Recognition of HigA by an antibody Fv

A glutamate in a surface loop is the most distinctive residue of this site on killer suppression protein HigA from Verrucomicrobiaceae: both chains of the starting antibody Fv gather around it. The structures here are predicted, and changes in binding are judged from computed models rather than by experiment.

Target, possibly a single domain of the protein: MLVHFRNTKIEKEFSSEKELARAYGAEQGRILMRRVTELRAARCLAHLRLLPQLRAHELTGDRQGQISITVRHPHRLILLVAHEPEPHKADGGLDWEAVTEITIFEVVDYH

Starting Fv: VH: QVQLQESGPGLVKPSETLSLTCAVSGHSITSVFLLGWIRQPPGRGLEWIGSIKIDGGSYTNPSLKSRATISVDTSKNQFSLKLNSVTAADTAVYYCARIRLNFGHASYWGQGTLVTVSS VL: DIQLTQSPSFLSASVGDRVTIICRASQGISDFYAWYQQKPGKAPKLLIYAHGRLPSGVPSRFSGSGSGTEFTLTISSLQPEDFATYYCQQGDIGSLTFGQGTKVEIK

Computed backbone of the complex, before any changes:
């Protein structure tokens, strides 16, 4: 997928494994680099379900509409859909097959 | 599909409070959007007033921060603007808008409502 | 405090002309910009988002480019329906700044 970044700060943090390690620590940085590689290799959001270790899913409550993937516990990598408009199925749900662009938004403690 | 509609009084007296409500239809308000108020004085440009998140966290133009309050009612899919102590300078078309968290653009706009501040 | 200045403020052009509008920021703090088209008596309409991406349904004659402090809207072949005022916008989470507008008149 095409991967965007929330802002210049996040883009710089994700620019190399060294920068990721500086921002998030060595182990989390290595995992985040692997996640970026996996996100770029996937054809669409639905293909992340073929990688069960990611546990890709839509969040609820105060984060409804955001997408979570697993990184080093207890943190999650938060993704946003980058399409305008967002692709929806006829039932109103997000069309994961049609999502080909995402934004890396933040790394959060979401246990 | 997504529609925003402003409502409220079209005439407000000087020194009083301007109150507007925006109804959102076609989609529930979610965390990937901010709900914003933007105004345009007649024949003039656009001015952002403020925005609010689903959790109630709000952002306000520093020039209006002392007078403007934005609130959200997610159960009604509505959000509101209150602007205190209005003057003739607050005469404008007021728009509500849905702003994408992702890139900060206003993807959908209401039709706008003219509010005139006059005695 | 970020200010957006558009050039030109007014533009008169013929159908078929290539039109370019420039937006300059006083500081380069936003990573994203947008462009809006507004016709008289109507709300602004999103034209360009995220550095030059087109929403579905926007004609391909519109394009955006730029980074840092300078952003450009281009209309490759002006059409009669493109008579409008154009606004640039720079934004981050919970903050929006608009340019003063560029009015485009068809000759």
């Amino acid at each position: 997928m095409l991967v965007h970044f929330r802002n210049t700060k996040i883009e710089k943090e994700f620019s190399s494994e060294k920068e990721l390690a500086r921002a998030y620590g060595a182990e989390q940085g290595r995992i985040l680099m692997r996640r970026v590689t996996e996100l770029r290799a996937a054809r669409c959001l639905a293909h992340l379900r073929l990688l069960p270790q990611l546990r890709a899913h839509e969040l609820t409550g105060d984060r409804q509409g955001q997408i979570s993937i697993t990184v080093r516990h207890p943190h999650r990598l938060i993704l946003l859909v980058a399409h305008e408009p967002e692709p929806h199925k006829a039932d109103g749900g997000l069309d994961w097959e049609a999502v080909t662009e995402i934004t890396i938004f933040e790394v959060v403690d979401y246990h | 599909q997504v529609q925003l509609q402003e409502s409220g009084p079209g005439l407000v007296k000087p020194s009083e409070t301007l109150s507007l409500t925006c109804a959102v239809s076609g989609h529930s308000i979610t965390s990937v959007f901010l709900l914003g108020w933007i105004r345009q004085p007649p024949g003039r440009g656009l001015e952002w007033i403020g925005s609010i998140k689903i959790d109630g966290g709000s952002y306000t133009n520093p020039s209006l921060k002392s007078r403007a309050t934005i609130s959200v009612d997610t159960s009604k899919n509505q959000f509101s603007l209150k602007l205190n102590s209005v003057t003739a300078a607050d005469t404008a078309v007021y728009y509500c808008a849905r702003i994408r968290l992702n890139f900060g653009h206003a993807s959908y706009w209401g039709q706008g409502t003219l509010v005139t501040v006059s005695s | 405090d970020i200010q957006l200045t558009q050039s030109p403020s007014f533009l008169s052009a013929s159908v078929g002309d290539r039109v370019t509008i420039i937006c300059r920021a006083s500081q380069g703090i936003s990573d994203f910009y947008a462009w809006y088209q507004q016709k008289p008596g109507k709300a602004p309409k999103l034209l360009i988002y995220a550095h030059g991406r087109l929403p579905s349904g926007v004609p391909s004659r519109f394009s955006g480019s730029g980074s840092g402090t300078e952003f450009t809207l281009t209309i490759s072949s002006l059409q009669p329906e493109d008579f409008a005022t154009y606004y640039c916008q720079q934004g981050d989470i919970g903050s929006l700044t608009f340019g003063q507008g560029t009015k485009v008149e068809i000759k």

The prefixes H: and L: mark the heavy and light chains, each numbered sequentially, and target residues carry no prefix. The glutamate is Glu84, in the loop from Ala82 to Glu86. Nearby are strands bearing His4, Phe5, Gln66, Leu80, Val81, Glu101, Thr103 and Phe105, and another loop from Asp62 to Gln64. Each variant is compared with the parent sequence, the best design up to that point.

1. H:Val32Ser and H:Ser107Asn are made together. The CDR-H1 valine rests against Gly65 and Gln66, while the CDR-H3 serine only grazes Glu84. The modelled interface deteriorates. H:Asn107 hydrogen-bonds to Glu84, but H:Ser32 merely brushes Gln64, and neighbouring H:Ser31 loses its hold on Arg63. The valine may help seat CDR-H1, although neither edit is isolated.

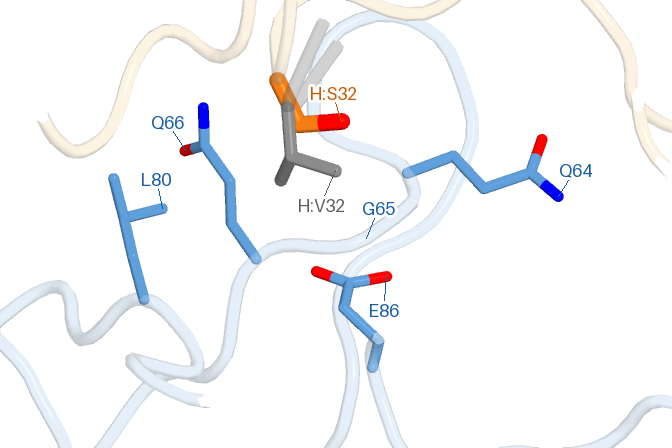
H:Val32Ser near Gln64, Gly65 and Gln66, with the old side chain in gray, the new one in orange and target residues in blue. Here and below, any dashes link polar atoms that lie close in one sampled model; the discussion ignores those that don't recur across predictions.

2. H:Ile54Leu exchanges one isomer for another in CDR-H2, where the isoleucine is in marginal contact with Asp62. Predicted binding is improved. The leucine makes no lasting contact with the target, so the contacts do not explain the gain. This variant becomes the parent sequence.

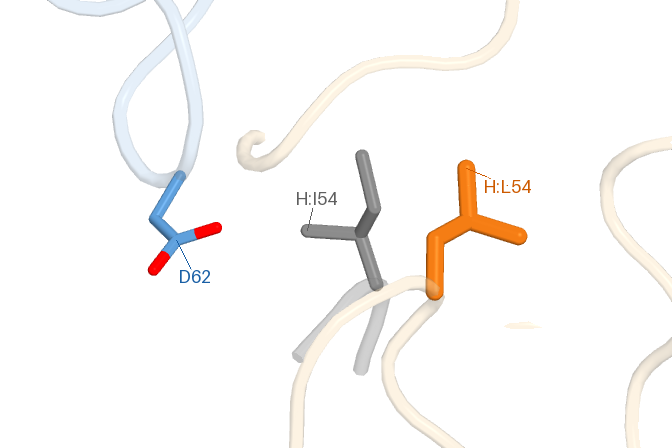
H:Ile54Leu with Asp62 of the target.

3. H:Asp55Gln lengthens and neutralises the next CDR-H2 residue, which has no stable contact with the target. The predicted effect is strongly negative. The glutamine reaches Asp62, and H:His105 settles against Glu84. Added contact need not be favourable: a longer side chain here may crowd the Asp62 loop. The edit is dropped.

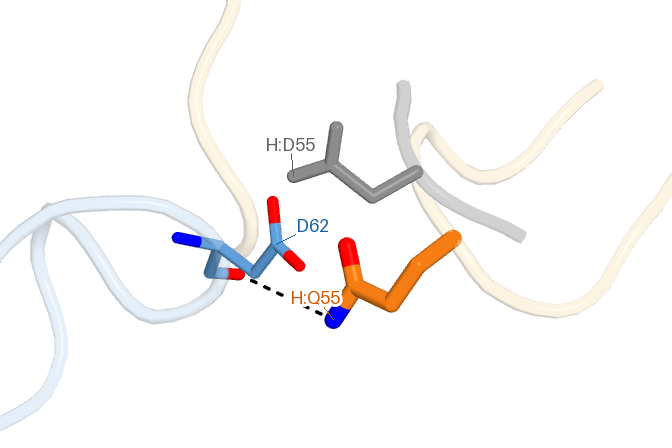
H:Asp55Gln beside Asp62, with the old binder laid onto the new pose.

4. H:Arg100Met and H:Asn102Ile make CDR-H3 more hydrophobic. The arginine forms salt bridges with Glu84 and Glu86 and hydrogen-bonds to the backbone of Val81 and His83. The asparagine lies against Leu80 and bonds to Thr103 and the Val81 backbone. Predicted binding is sharply reduced. The variant cannot be placed on the target with confidence, so no new contacts can be described. Neither replacement can reproduce the old side-chain hydrogen bonds, but their shares of the loss are unknown. Both are discarded.

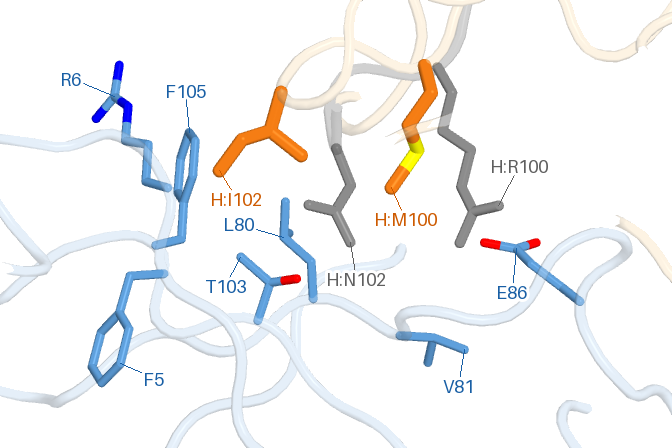
H:Arg100Met and H:Asn102Ile, with target residues including Leu80, Val81, Glu86 and Thr103.

5. H:Asp55Gln returns, now with H:His105Asn. The aspartate makes no steady contact, whereas the CDR-H3 histidine hydrogen-bonds to Glu84. The modelled interface deteriorates severely, and the parent sequence stays. H:Gln55 bonds to Asp62, H:Asn105 hardly reaches Glu84, and H:Phe103 comes away from His4. Because the glutamine alone causes a large predicted loss, this variant says little about the histidine.

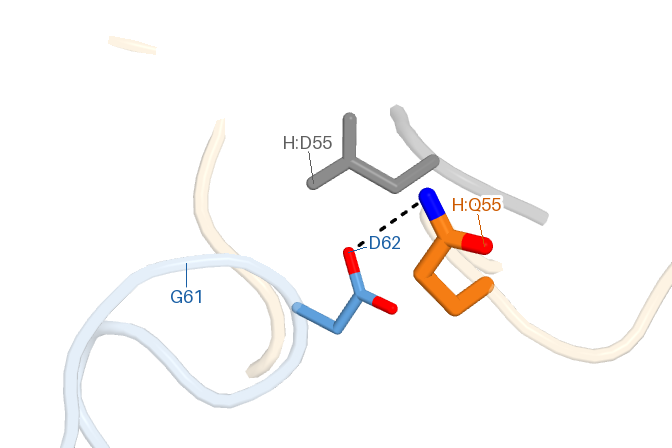
H:Asp55Gln with Gly61 and Asp62.

6. L:Arg53Asp reverses the charge of a CDR-L2 residue that leans on His4 and forms a salt bridge with Glu101. The predicted effect is negative. The aspartate has no settled partner, and H:Phe103 again loses His4. A short acidic side chain probably suits the neighbourhood of Glu101 poorly, and the arginine is retained.

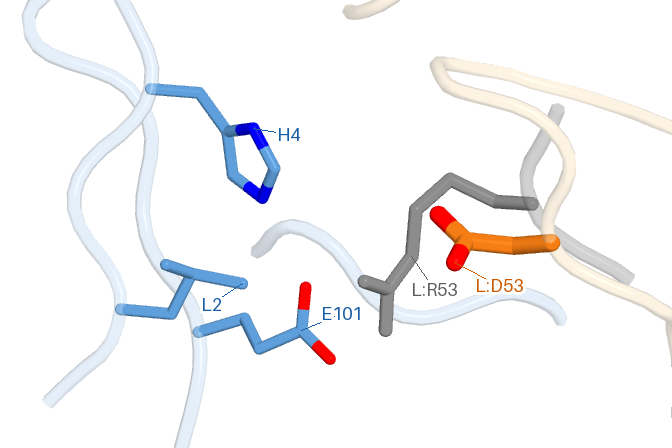
L:Arg53Asp with Leu2, His4 and Glu101.

7. H:Asp55Trp is paired with L:Pro55Gly. The aspartate stands clear of the target, while the CDR-L2 proline lies against Glu84. Predicted binding is reduced. The tryptophan spreads over Asp62, Arg63 and Phe105, and CDR-L1 gains backbone hydrogen bonds to Thr8. Glu84, however, loses the proline, its contact with L:Leu46 and its bond to H:His105. Bulk in CDR-H2 or a looser enclosure of Glu84 could be responsible. Neither edit is kept.

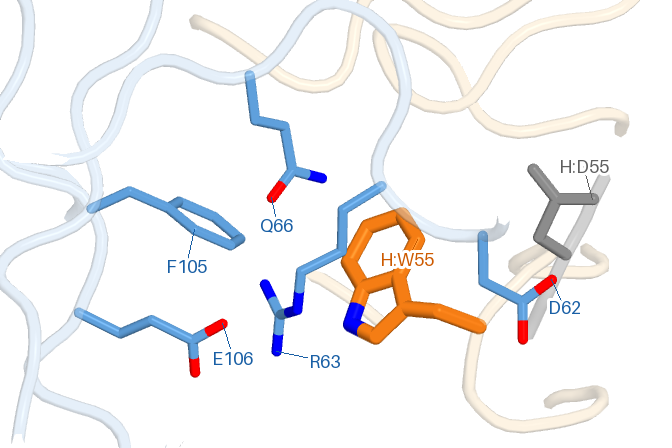
H:Asp55Trp near Asp62, Arg63 and Phe105, with the old binder laid onto the new pose.

8. H:Ser31Gly and L:Phe32Tyr alter the first CDR of each chain. The serine hydrogen-bonds to Gln66 and to the backbone of Arg63 and Gln64, and the phenylalanine rests on Arg6. Predicted binding is essentially unchanged, so the parent sequence stands. The glycine gives up the serine's contacts, and the tyrosine only skims Arg6. Either both edits matter little or their effects cancel.

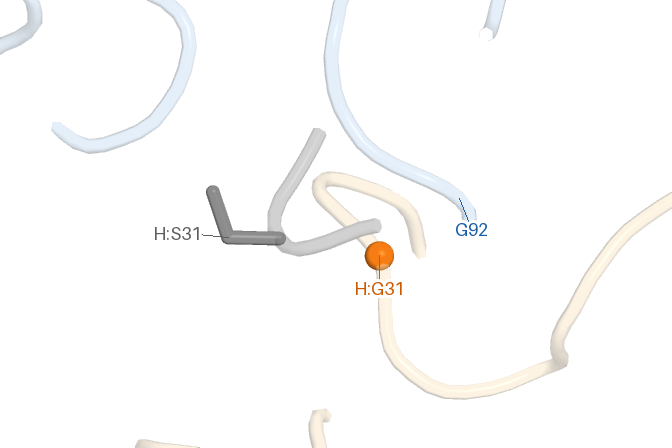
H:Ser31Gly with Gly92 of the target, the old binder laid onto the new pose.

9. H:Arg100Tyr puts a neutral ring in place of the arginine that engages Glu84, Glu86 and the backbone of Val81 and His83. The modelled interface deteriorates greatly. The tyrosine hydrogen-bonds to Glu86 and the Val81 backbone, but the salt bridges and the His83 bond are gone. Hydrogen bonding without a positive charge seems insufficient for this acidic loop. The arginine stays.

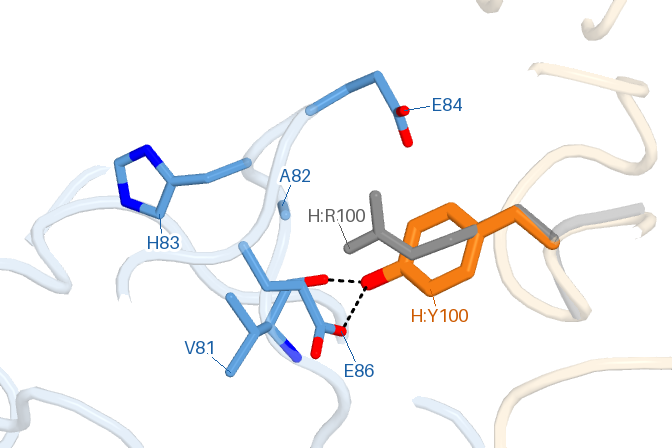
H:Arg100Tyr beside Val81, His83, Glu84 and Glu86.

10. H:Asn102Lys is combined with L:Ser56Ile. The asparagine touches Leu80 and bonds to Val81 and Thr103, while the CDR-L2 serine makes a backbone-to-backbone hydrogen bond with Glu84. The predicted effect is neutral, and neither edit is adopted. The pose shifts: the lysine lies along Leu80 and Phe105, and CDR-H1 loses contacts with Arg63 and Gln64. The isoleucine keeps the backbone bond and adds contact with Pro85. New nonpolar contacts may offset the lost polar ones, so the asparagine appears replaceable, at least in this combination.

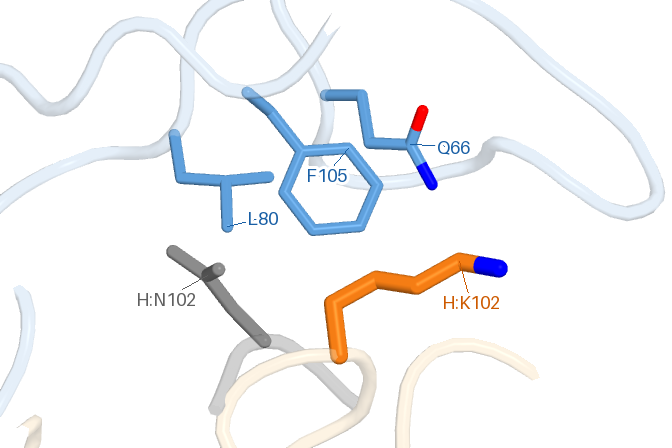
H:Asn102Lys with Gln66, Leu80 and Phe105, the old binder laid onto the new pose.

11. L:Phe32Tyr is now made alone, adding a hydroxyl to the ring that rests on Arg6. The modelled interface improves, and the edit enters the parent sequence. The tyrosine hydrogen-bonds to the backbone of Phe5, probably satisfying a polar group that phenylalanine cannot. By comparison, H:Ser31Gly seems to have cancelled this benefit in variant 8.

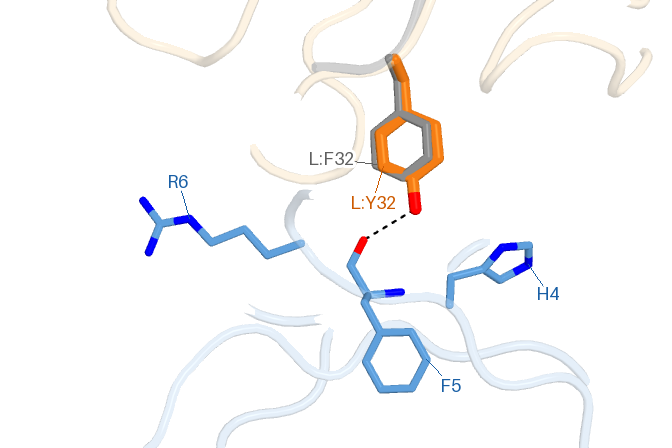
L:Phe32Tyr beside His4, Phe5 and Arg6.

12. H:Phe33Tyr in CDR-H1 and H:Asp55Ser in CDR-H2 change residues that both lack a consistent contact with the target. The predicted effect is positive, and both edits are carried forward. The tyrosine meets Glu86 and hydrogen-bonds to it, while the serine stays clear of the target. A hydroxyl donor suits a carboxylate, making the new bond a plausible cause, but the serine may also contribute. Its acceptance suggests that the earlier trouble at this position came from length or bulk more than from the lost charge.

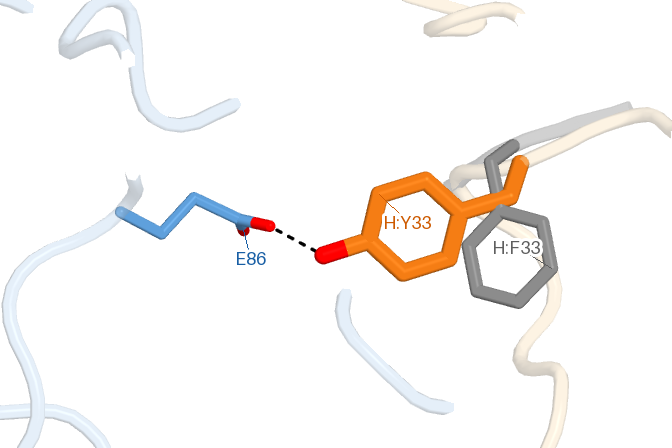
H:Phe33Tyr with Glu86.

13. H:Phe103Tyr adds a hydroxyl to the CDR-H3 ring that sits against His4 and Ala82. Predicted binding is greatly reduced. The tyrosine keeps Ala82 and bonds to Thr103 but leaves His4, and L:Ser30 loses a backbone bond to Thr8. The ring may have to move to accommodate the hydroxyl, at a cost the new bond does not repay. The edit is rejected.

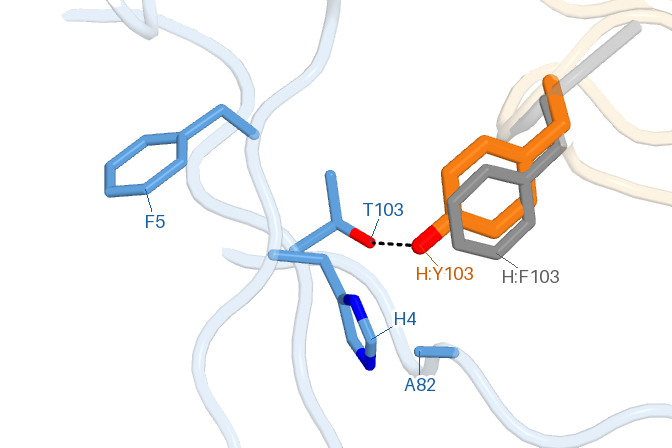
H:Phe103Tyr among His4, Phe5, Ala82 and Thr103.

14. H:Phe103Gly removes the same ring from its place against His4 and Ala82. Here the predicted effect is strongly negative, and the phenylalanine remains. Glycine holds no contact, and the bonds from H:Tyr33 to Glu86 and from L:Tyr32 to Phe5 also disappear. With both tyrosine and glycine disfavoured, a closely fitted nonpolar ring probably helps position the surrounding loops.

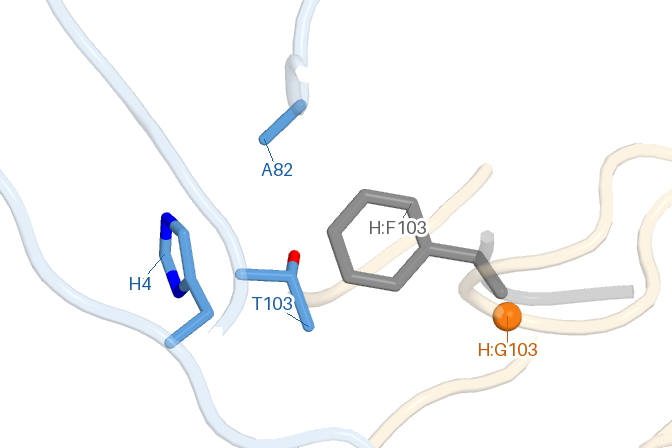
H:Phe103Gly with His4, Ala82 and Thr103.

15. H:Ser107Tyr enlarges the CDR-H3 residue that lightly touches Glu84. The modelled interface deteriorates markedly. The tyrosine covers Glu84 and Pro85, while L:Leu46 and L:Pro55 lose contact with the glutamate. The ring appears to intrude where the light chain already fits, and the smaller asparagine of variant 1 was also part of a predicted loss. Serine is kept.

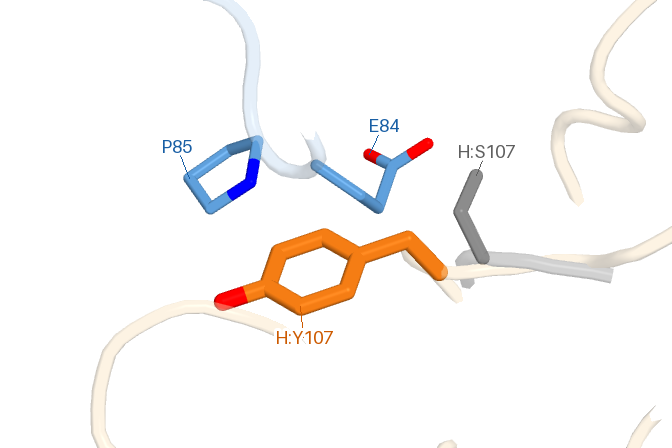
H:Ser107Tyr against Glu84 and Pro85.

16. H:Arg100Gln substitutes a shorter, neutral hydrogen-bond donor. In the current parent sequence, the arginine forms a salt bridge with Glu84, lies against Glu86 and bonds to the Val81 and His83 backbone. Predicted binding is much reduced, and the edit is set aside. Glutamine makes only glancing contact with His83 and Glu84. Together with the methionine and tyrosine variants, this suggests a need for arginine's combination of reach, charge and hydrogen-bond donors.

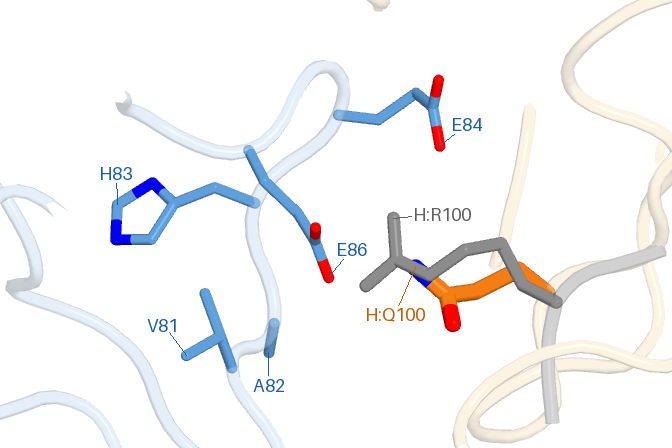
H:Arg100Gln near Val81, His83, Glu84 and Glu86.

17. H:Tyr108Ala trims a CDR-H3 ring that just brushes Glu84 and Pro85. Predicted binding is about the same. Alanine does not engage the target, so the ring's peripheral contacts probably contribute little. The parent sequence is left as it is.

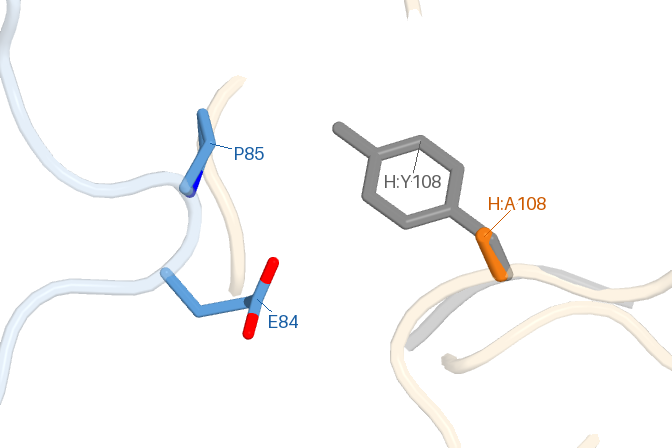
H:Tyr108Ala with Glu84 and Pro85.

The best design overall is variant 12, carrying H:Phe33Tyr, H:Ile54Leu, H:Asp55Ser and L:Phe32Tyr. Its interface is modelled with confidence, and its predicted binding is far better than that of the starting Fv.

Final Fv: VH: QVQLQESGPGLVKPSETLSLTCAVSGHSITSVYLLGWIRQPPGRGLEWIGSIKLSGGSYTNPSLKSRATISVDTSKNQFSLKLNSVTAADTAVYYCARIRLNFGHASYWGQGTLVTVSS VL: DIQLTQSPSFLSASVGDRVTIICRASQGISDYYAWYQQKPGKAPKLLIYAHGRLPSGVPSRFSGSGSGTEFTLTISSLQPEDFATYYCQQGDIGSLTFGQGTKVEIK

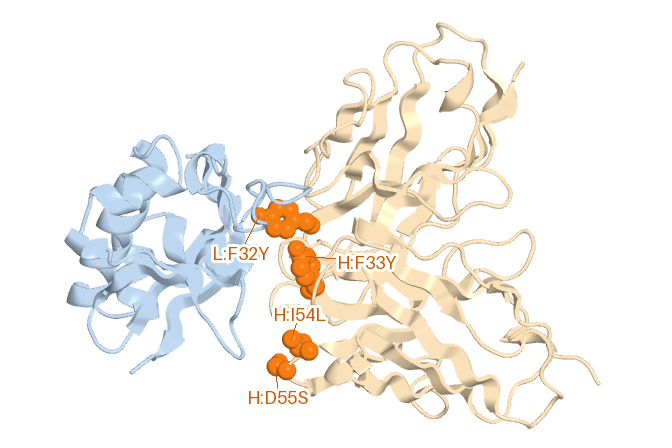
The final complex, with the target in pale blue, the binder in pale orange and side chains that differ from the start as orange spheres.

The predictions favour a binder anchored by CDR-H3, with arginine at H:100 to engage Glu84 and the nearby backbone, and phenylalanine at H:103 against His4 and Ala82. Around these, they favour a positive charge at L:53 for Glu101 and tyrosine at L:32 for the Phe5 backbone. Tyrosine at H:33, bonding to Glu86, is supported only together with serine at H:55, and leucine at H:54 helps for reasons the contacts do not reveal. Less direct evidence supports keeping H:Ser31 and H:Val32 along the stretch from Arg63 to Gln66, and preserving the enclosure of Glu84 by H:His105, L:Leu46, L:Tyr49 and L:Pro55.

The models disfavour a neutral residue at H:100, a hydroxylated or missing ring at H:103, an acid at L:53, and long or bulky side chains at H:55 and H:107. On this target, they favour adding a hydrogen bond only where the existing fit can be preserved.